User: What surface does the minibinder cover on this target, a CdiI immunity protein domain-containing protein from Enterobacterales?

Target: MHRSDFNELSCFITIYFGQDYDLIDDTVQVEPKIRIFLEQEHRASWYGLVADIELFLSKSDAPGALFNHYFRDEFAPELWGTTAEDFLHLVLRMVNDAIKEYEDNQDQS

Starting binder: DPYRDATESVEVADGVATVTIRDGDDEYVYRVDVSGVGPDDDITVTFKLPPGASLAVKRALIKAKDILKNHFPNARFIHV

In silico complex, binder last:
Amino acid sequence: MHRSDFNELSCFITIYFGQDYDLIDDTVQVEPKIRIFLEQEHRASWYGLVADIELFLSKSDAPGALFNHYFRDEFAPELWGTTAEDFLHLVLRMVNDAIKEYEDNQDQS
Amino acid sequence: DPYRDATESVEVADGVATVTIRDGDDEYVYRVDVSGVGPDDDITVTFKLPPGASLAVKRALIKAKDILKNHFPNARFIHV
Repeated sequence: MHRSDFNELSCFITIYFGQDYDLIDDTVQVEPKIRIFLEQEHRASWYGLVADIELFLSKSDAPGALFNHYFRDEFAPELWGTTAEDFLHLVLRMVNDAIKEYEDNQDQS
Repeated sequence: DPYRDATESVEVADGVATVTIRDGDDEYVYRVDVSGVGPDDDITVTFKLPPGASLAVKRALIKAKDILKNHFPNARFIHV
């Protein structure tokens, strides 16, 4: 498994949670960053991020350890009041909720 | 309207790293002297963020800095 297999996840972390996270939103809170991602990024990025996280979670019995192996130098979830696994599941939940809402609105004539 | 994106490019040539950000008709160019800088060297790069820079420009700049770290793994970046 290589970091380039998760390009959407990697970009998401670097932009919203990396050393320059405060350019995006001046808080150390995960949910505001996810909301800005959903508000400002193209919807193709929503689907790509979900696919990357689902693949990431499917590849290891210890996804928290794998996450920290790849990303901890940029983003230590405990400093944000979460864990790597809780972070990934929160992102999945919030983005999937947005996808469902978007798709439901597209089905209305 | 619900989609705002900017483009980024990074070129390293002749001891100069050039970052170009485009957001519609706007263009922001940053040049950094990297002559003599090796992969083990610590460098600090300062970017002057444009007044009123959009979130799209900020995202593109962060992506460009990530590309720069592929060239200069020990680079640190400061926004002013």

Reply: The site is mostly helical. It mixes the target's nonpolar I15, Y16, L23, I24, I36 and A44 with polar T14, Q19, Q40 and S45 and acidic D20, D22 and E41. The starting binder has no reliable placement on it. All structures and binding effects here, however believable, are computed rather than measured.

User: What does I62L + H79K do to the binder?

Reply: I62 sits in the binder's helix and H79 in its fifth strand, neither with dependable contacts. The mutant is less likely to bind, by the model. Its placement is also uncertain, so contacts cannot explain why, and the start remains the parent sequence.

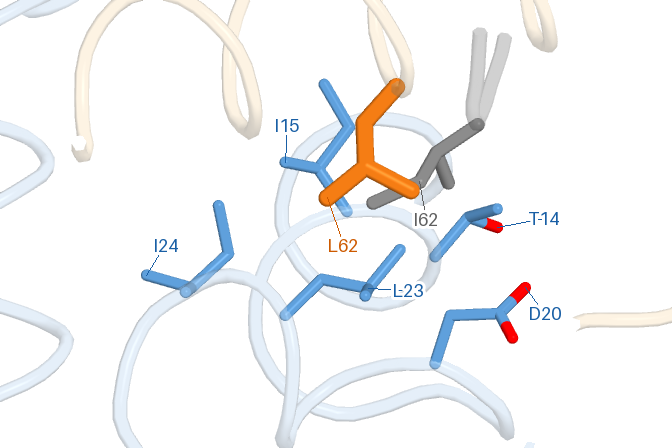
Binder I62L, with the old side chain gray and the new one orange, beside target T14, I15, D20, L23 and I24 in blue. Dashes in these pictures mark polar contacts in a single prediction; the text follows the consensus of the predictions, so the two can differ.

User: And I62L + F77W?

Reply: F77, also in the fifth strand, has no assignable partner either. This pair is computed to be unfavorable and still finds no settled position. Both mutants share I62L, but neither isolates it.

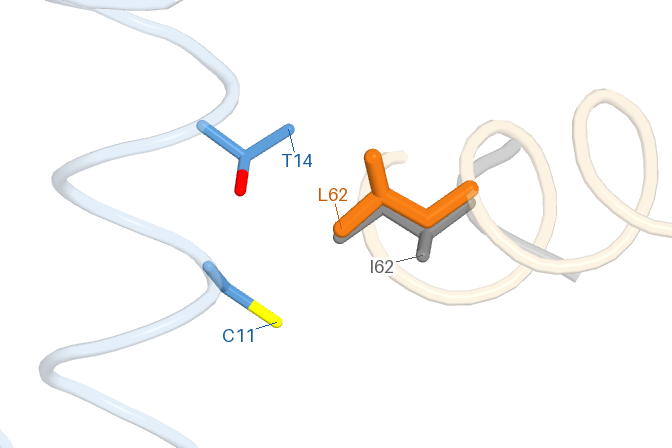
Binder I62L near target C11 and T14, with the old binder laid onto the new pose.

User: What about D42P + K58A?

Reply: These remove charges from the binder's fourth strand and helix, where contacts are unknown. The modelled interaction gets weaker, and placement stays unresolved. Proline can disrupt a strand's hydrogen bonding, though either mutation could be responsible.

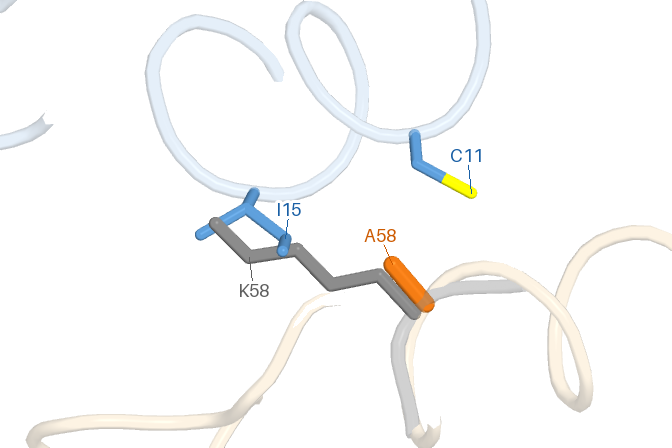
Binder K58A near target C11 and I15, with the old binder overlaid on the new pose.

User: How does P2K + L55Y + D66L fare?

Reply: The binder's P2 is in a loop and L55 and D66 are in the helix, all without established partners. Predicted binding is about unchanged, so the parent sequence stays. Contacts do emerge: Y55 rests against target I24, I36 and Q40, L66 meets target T14, and K2 grazes target E39 and Q40. They bring no clear overall gain.

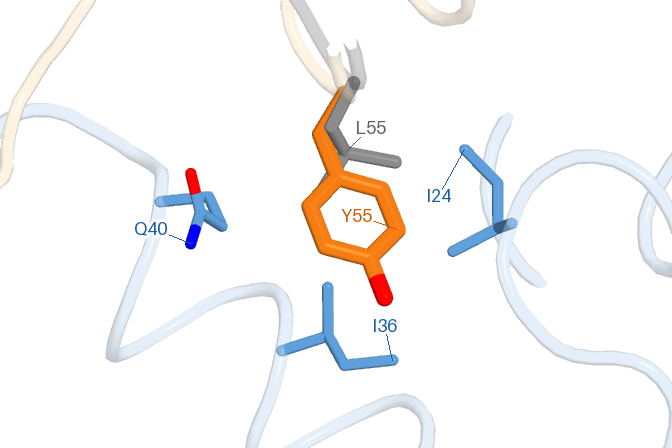
Binder L55Y with target I24, I36 and Q40.

User: What happens with D66Q + H79R?

Reply: Neither the helix aspartate nor the strand histidine has a reliable contact beforehand. The pair is computed to be favorable, and this mutant becomes the parent sequence. R79 forms salt bridges with target D20 and D22 and lies against L23, while Q66 only brushes target T14 and E74. Arginine plausibly suits this spot because its broad, charged tip can engage neighboring acids while its stem covers leucine. Removing the binder's acidic D66 may help too.

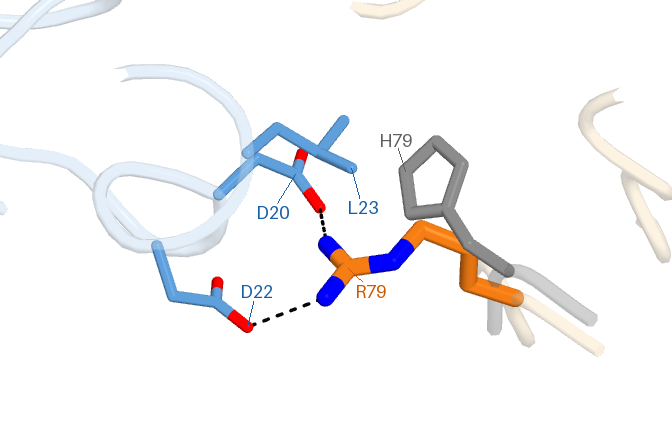
Binder H79R with target D20, D22 and L23.

User: From there, what does Y30L + R59K do?

Reply: Y30, in the third strand, makes no lasting target contact. R59, in the helix, leans on target I15 and pairs with E41. The modelled interaction gets stronger, and both mutations carry forward. K59 keeps the same partners, L30 stays off the interface, and binder K58 loses a hydrogen bond to the backbone of target L23. These contacts do not explain the gain.

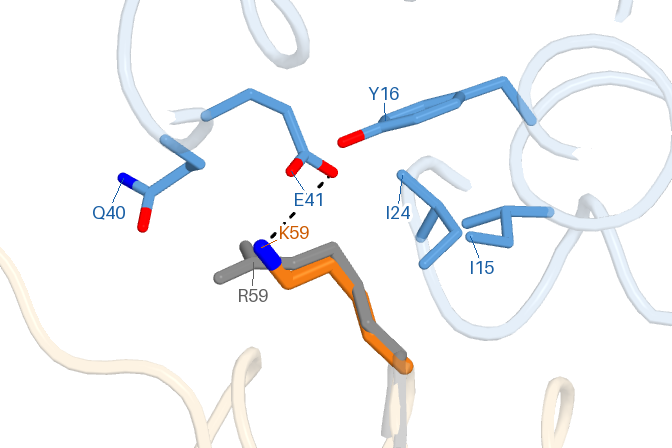
Binder R59K among target I15, Y16, I24, Q40 and E41.

User: And D5E + R79A?

Reply: The binder's loop residue D5 sits near the like-charged target E41, and R79 bridges target D20 and D22. By the model, this mutant is far less likely to bind. E5 remains near the same acid, while A79 merely skims target D20 and L23. The lost salt bridges are the likeliest cause. Binder Y3 gains contact with target E41 and binder K58 recovers its hydrogen bond, but these do not compensate.

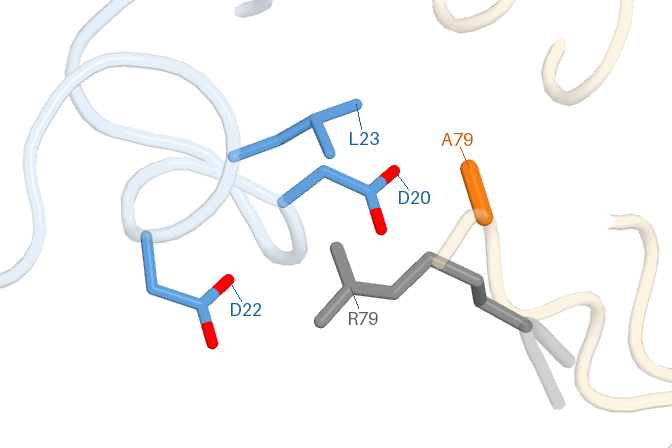
Binder R79A with target D20, D22 and L23.

User: What comes of D1S + K48P + L55I?

Reply: D1 and K48 lie in binder loops without regular target partners, and L55 touches target I24 and Q40. The mutant is more likely to bind, by the model, and becomes the parent sequence. I55 now meets target I36 and Q40, binder K58 regains its bond to the target L23 backbone, and S1 and P48 stay unengaged. Isoleucine may fit better, or proline may stiffen its loop; their effects cannot be separated.

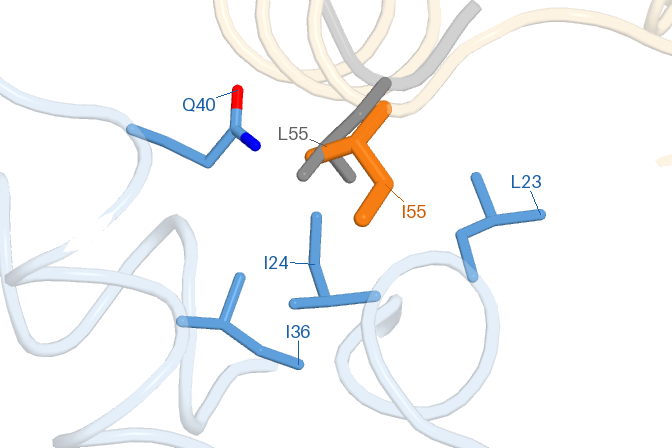
Binder L55I with target L23, I24, I36 and Q40.

User: How about K63I + R79M?

Reply: K63, in the helix, lies against target I15, and R79 holds its two salt bridges. The combination is computed to be unfavorable. I63 still covers target I15, and M79 contacts target D20 and L23, but the binder shifts and its K59 loses a hydrogen bond to the target Q40 backbone. Methionine has length without charge, so this result, like the alanine one, suggests that position 79 needs more than packing.

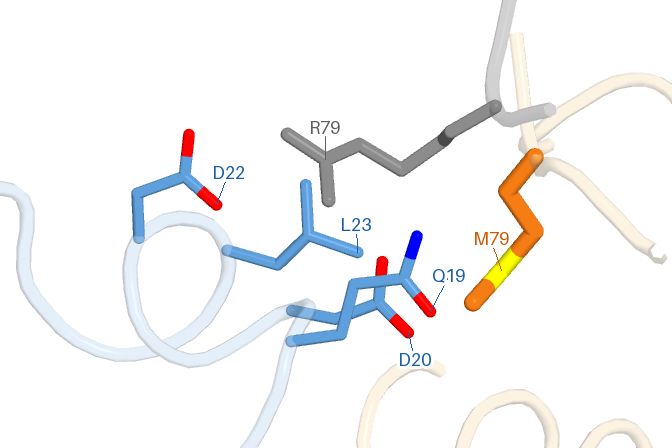
Binder R79M with target Q19, D20, D22 and L23.

User: What does V34I + V37L do?

Reply: Both valines occupy binder loop positions with no sustained target contact. The modelled interaction strengthens, so both mutations join the parent sequence. Neither new side chain engages the target, but binder F47 now settles against target L23. The larger residues may adjust the binder's own packing. The bond from binder K59 to target Q40 disappears here too, so it seems dispensable.

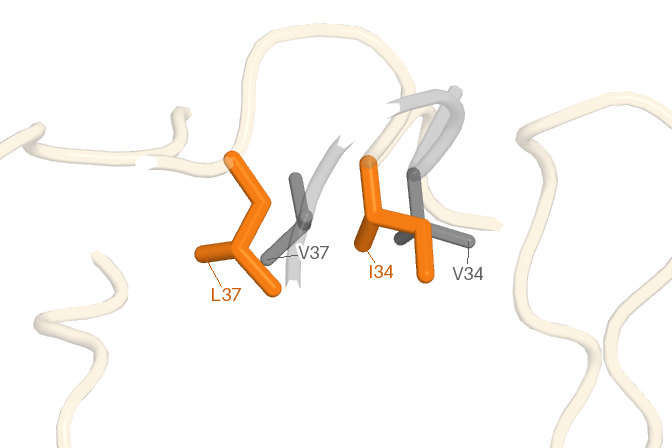
Binder V34I + V37L, with no target residue close enough to be drawn.

User: And F72Y + I78V?

Reply: F72 is in a loop off the interface, while I78, in the fifth strand, just reaches target Q19. Binding becomes less likely, by the model. Neither Y72 nor V78 holds a target contact. Losing so light a touch explains little, and an effect within the binder's fold is possible.

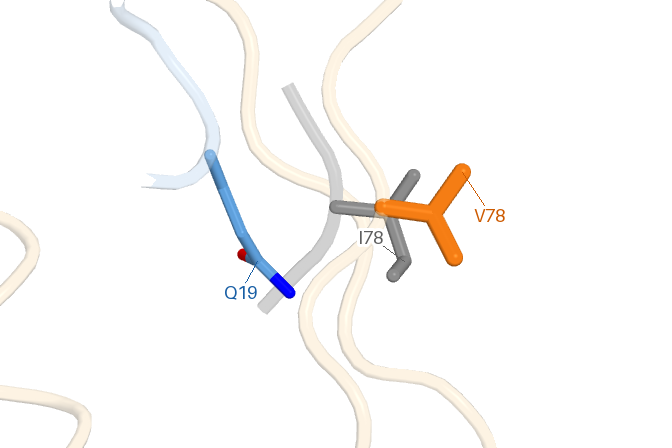
Binder I78V near target Q19.

User: What about R4H + I62T?

Reply: The binder's loop residue R4 has no consistent partner, whereas I62 nestles among target T14, D20, L23 and I24. The modelled interaction gets much weaker, and the binder can no longer be placed reliably. Threonine is smaller and polar, so it probably fills this largely nonpolar spot poorly, although R4H may contribute.

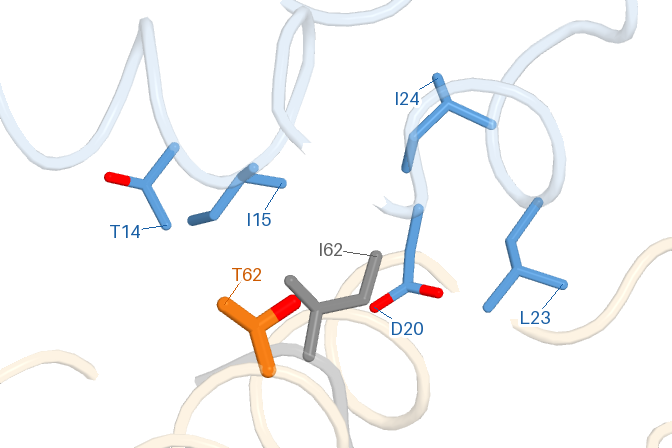
Binder I62T with target T14, I15, D20, L23 and I24.

User: How does K58L + I62R turn out?

Reply: K58 lies along target L23 and bonds to its backbone, next to the patch that binder I62 fills. This mutant is computed to be strongly unfavorable. The binder moves: L58 meets target I24, while R62 hydrogen-bonds to target S10 and contacts C11, T14 and I15. Binder I55 and K59 find new partners, but binder F47, K65 and Q66 lose their contacts with target L23, Q19 and T14, respectively. A long, charged residue at 62 probably cannot sit where isoleucine does, and leucine's side chain cannot replace the lysine's hydrogen bond.

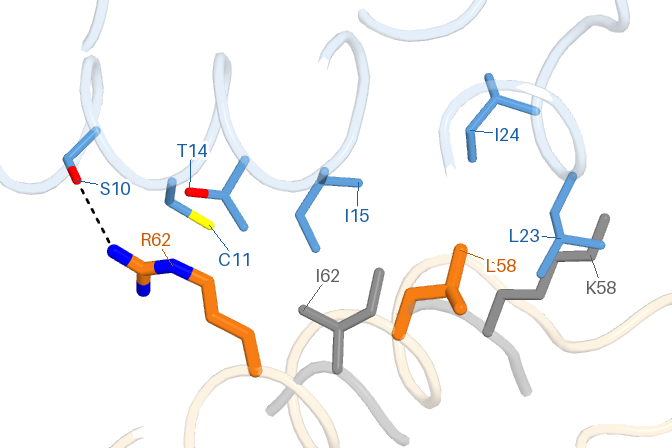
Binder K58L + I62R with target S10, C11, T14, I15, L23 and I24, the old binder laid onto the new pose.

User: And R4K + I55R?

Reply: R4 is unengaged, and in the current parent sequence I55 touches only target Q40. The model makes this mutant less likely to bind. K4 grazes target A44 and R55 contacts target I24 and Q40, while binder K58 loses its bond to target L23. Another positive charge one helical turn from K58 might disturb that lysine, though an earlier mutant improves despite losing the same bond.

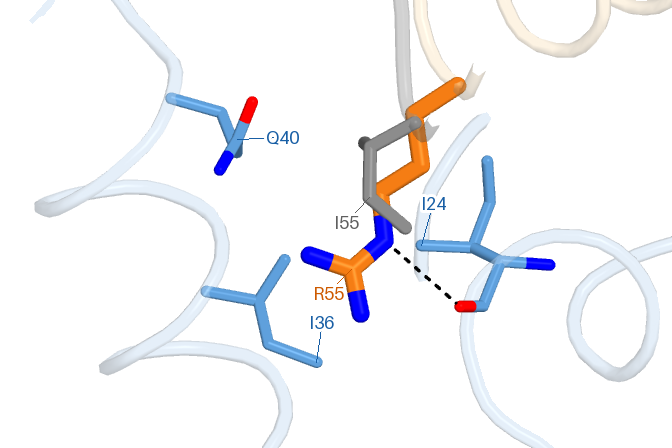
Binder I55R with target I24, I36 and Q40.

User: What happens with Y3F + F47I?

Reply: These binder loop aromatics rest on target A44 and L23, respectively. Changing them weakens the modelled interaction. F3 moves to target R43, I47 has no lasting contact, and binder Q66 leaves target T14. Isoleucine may lack the reach of the ring at 47, but the missing tyrosine hydroxyl could also matter.

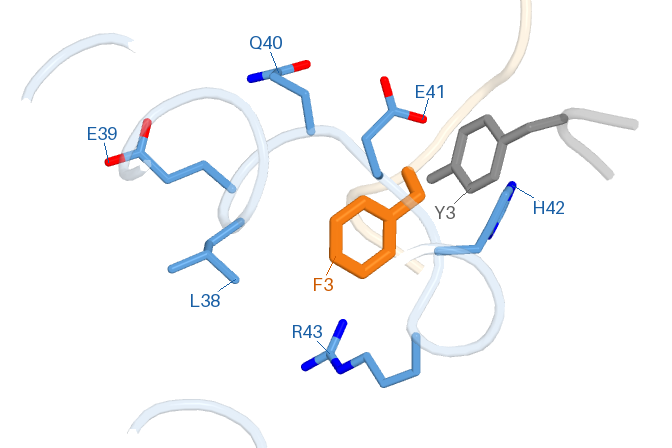
Binder Y3F near target residues L38 through R43, with the old binder overlaid on the new pose.

User: What about I55L + I62K + K65R?

Reply: All three are in the binder's helix. I55 touches target Q40, I62 fills its nonpolar patch, and K65 hydrogen-bonds to target Q19 and forms a salt bridge with D20. By the model, binding is far less likely. L55 contacts target I24 and Q40, and R65 keeps the salt bridge while bonding to the target Q19 backbone. K62 turns to target I15, bonding to its backbone and that of Q19. The binder shifts, and its F47 leaves target L23. Every polar replacement at 62 accompanies a large predicted loss, which implicates that position, though none is made alone.

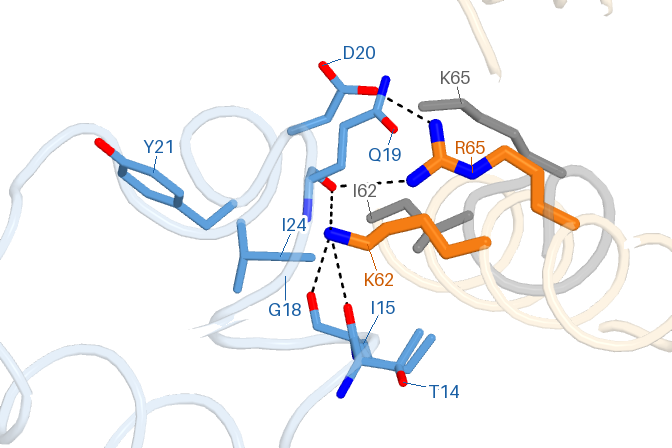
Binder I62K + K65R with target T14, I15, Q19, D20 and I24.

User: Which design comes out best, and what does this target want from a binder?

Reply: The best carries D1S + Y30L + V34I + V37L + K48P + L55I + R59K + D66Q + H79R. It is far more likely to bind than the start, by the model, and its interface is predicted with confidence.

Final binder: SPYRDATESVEVADGVATVTIRDGDDEYVLRVDISGLGPDDDITVTFPLPPGASIAVKKALIKAKQILKNHFPNARFIRV

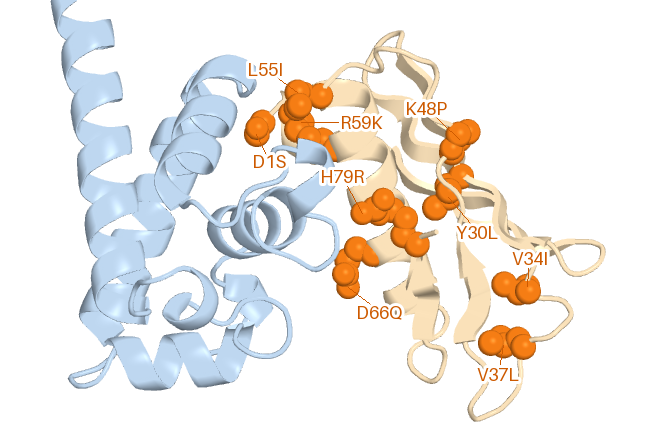
The whole final complex, with the target pale blue, the binder pale orange and side chains that differ from the start as orange spheres.

The predictions favor a nonpolar center bordered by positive charges. At the center, binder I62 covers target T14, L23 and I24, with the ring of binder F47 also on target L23. Isoleucine looks preferable at 62, since even leucine appears only in unfavorable mutants. Around it, binder R79 pairs with target D20 and D22, K65 with target D20, and K59 with target E41. The binder's K58, K63, I55, Q66 and Y3 add contacts with target L23, I15, Q40, T14 and A44, respectively.

The predictions disfavor polar or charged residues at 62 and uncharged replacements for R79, and more tentatively arginine at 55 or loss of the ring at 47. Because the mutations come in groups, each of these preferences is an inference.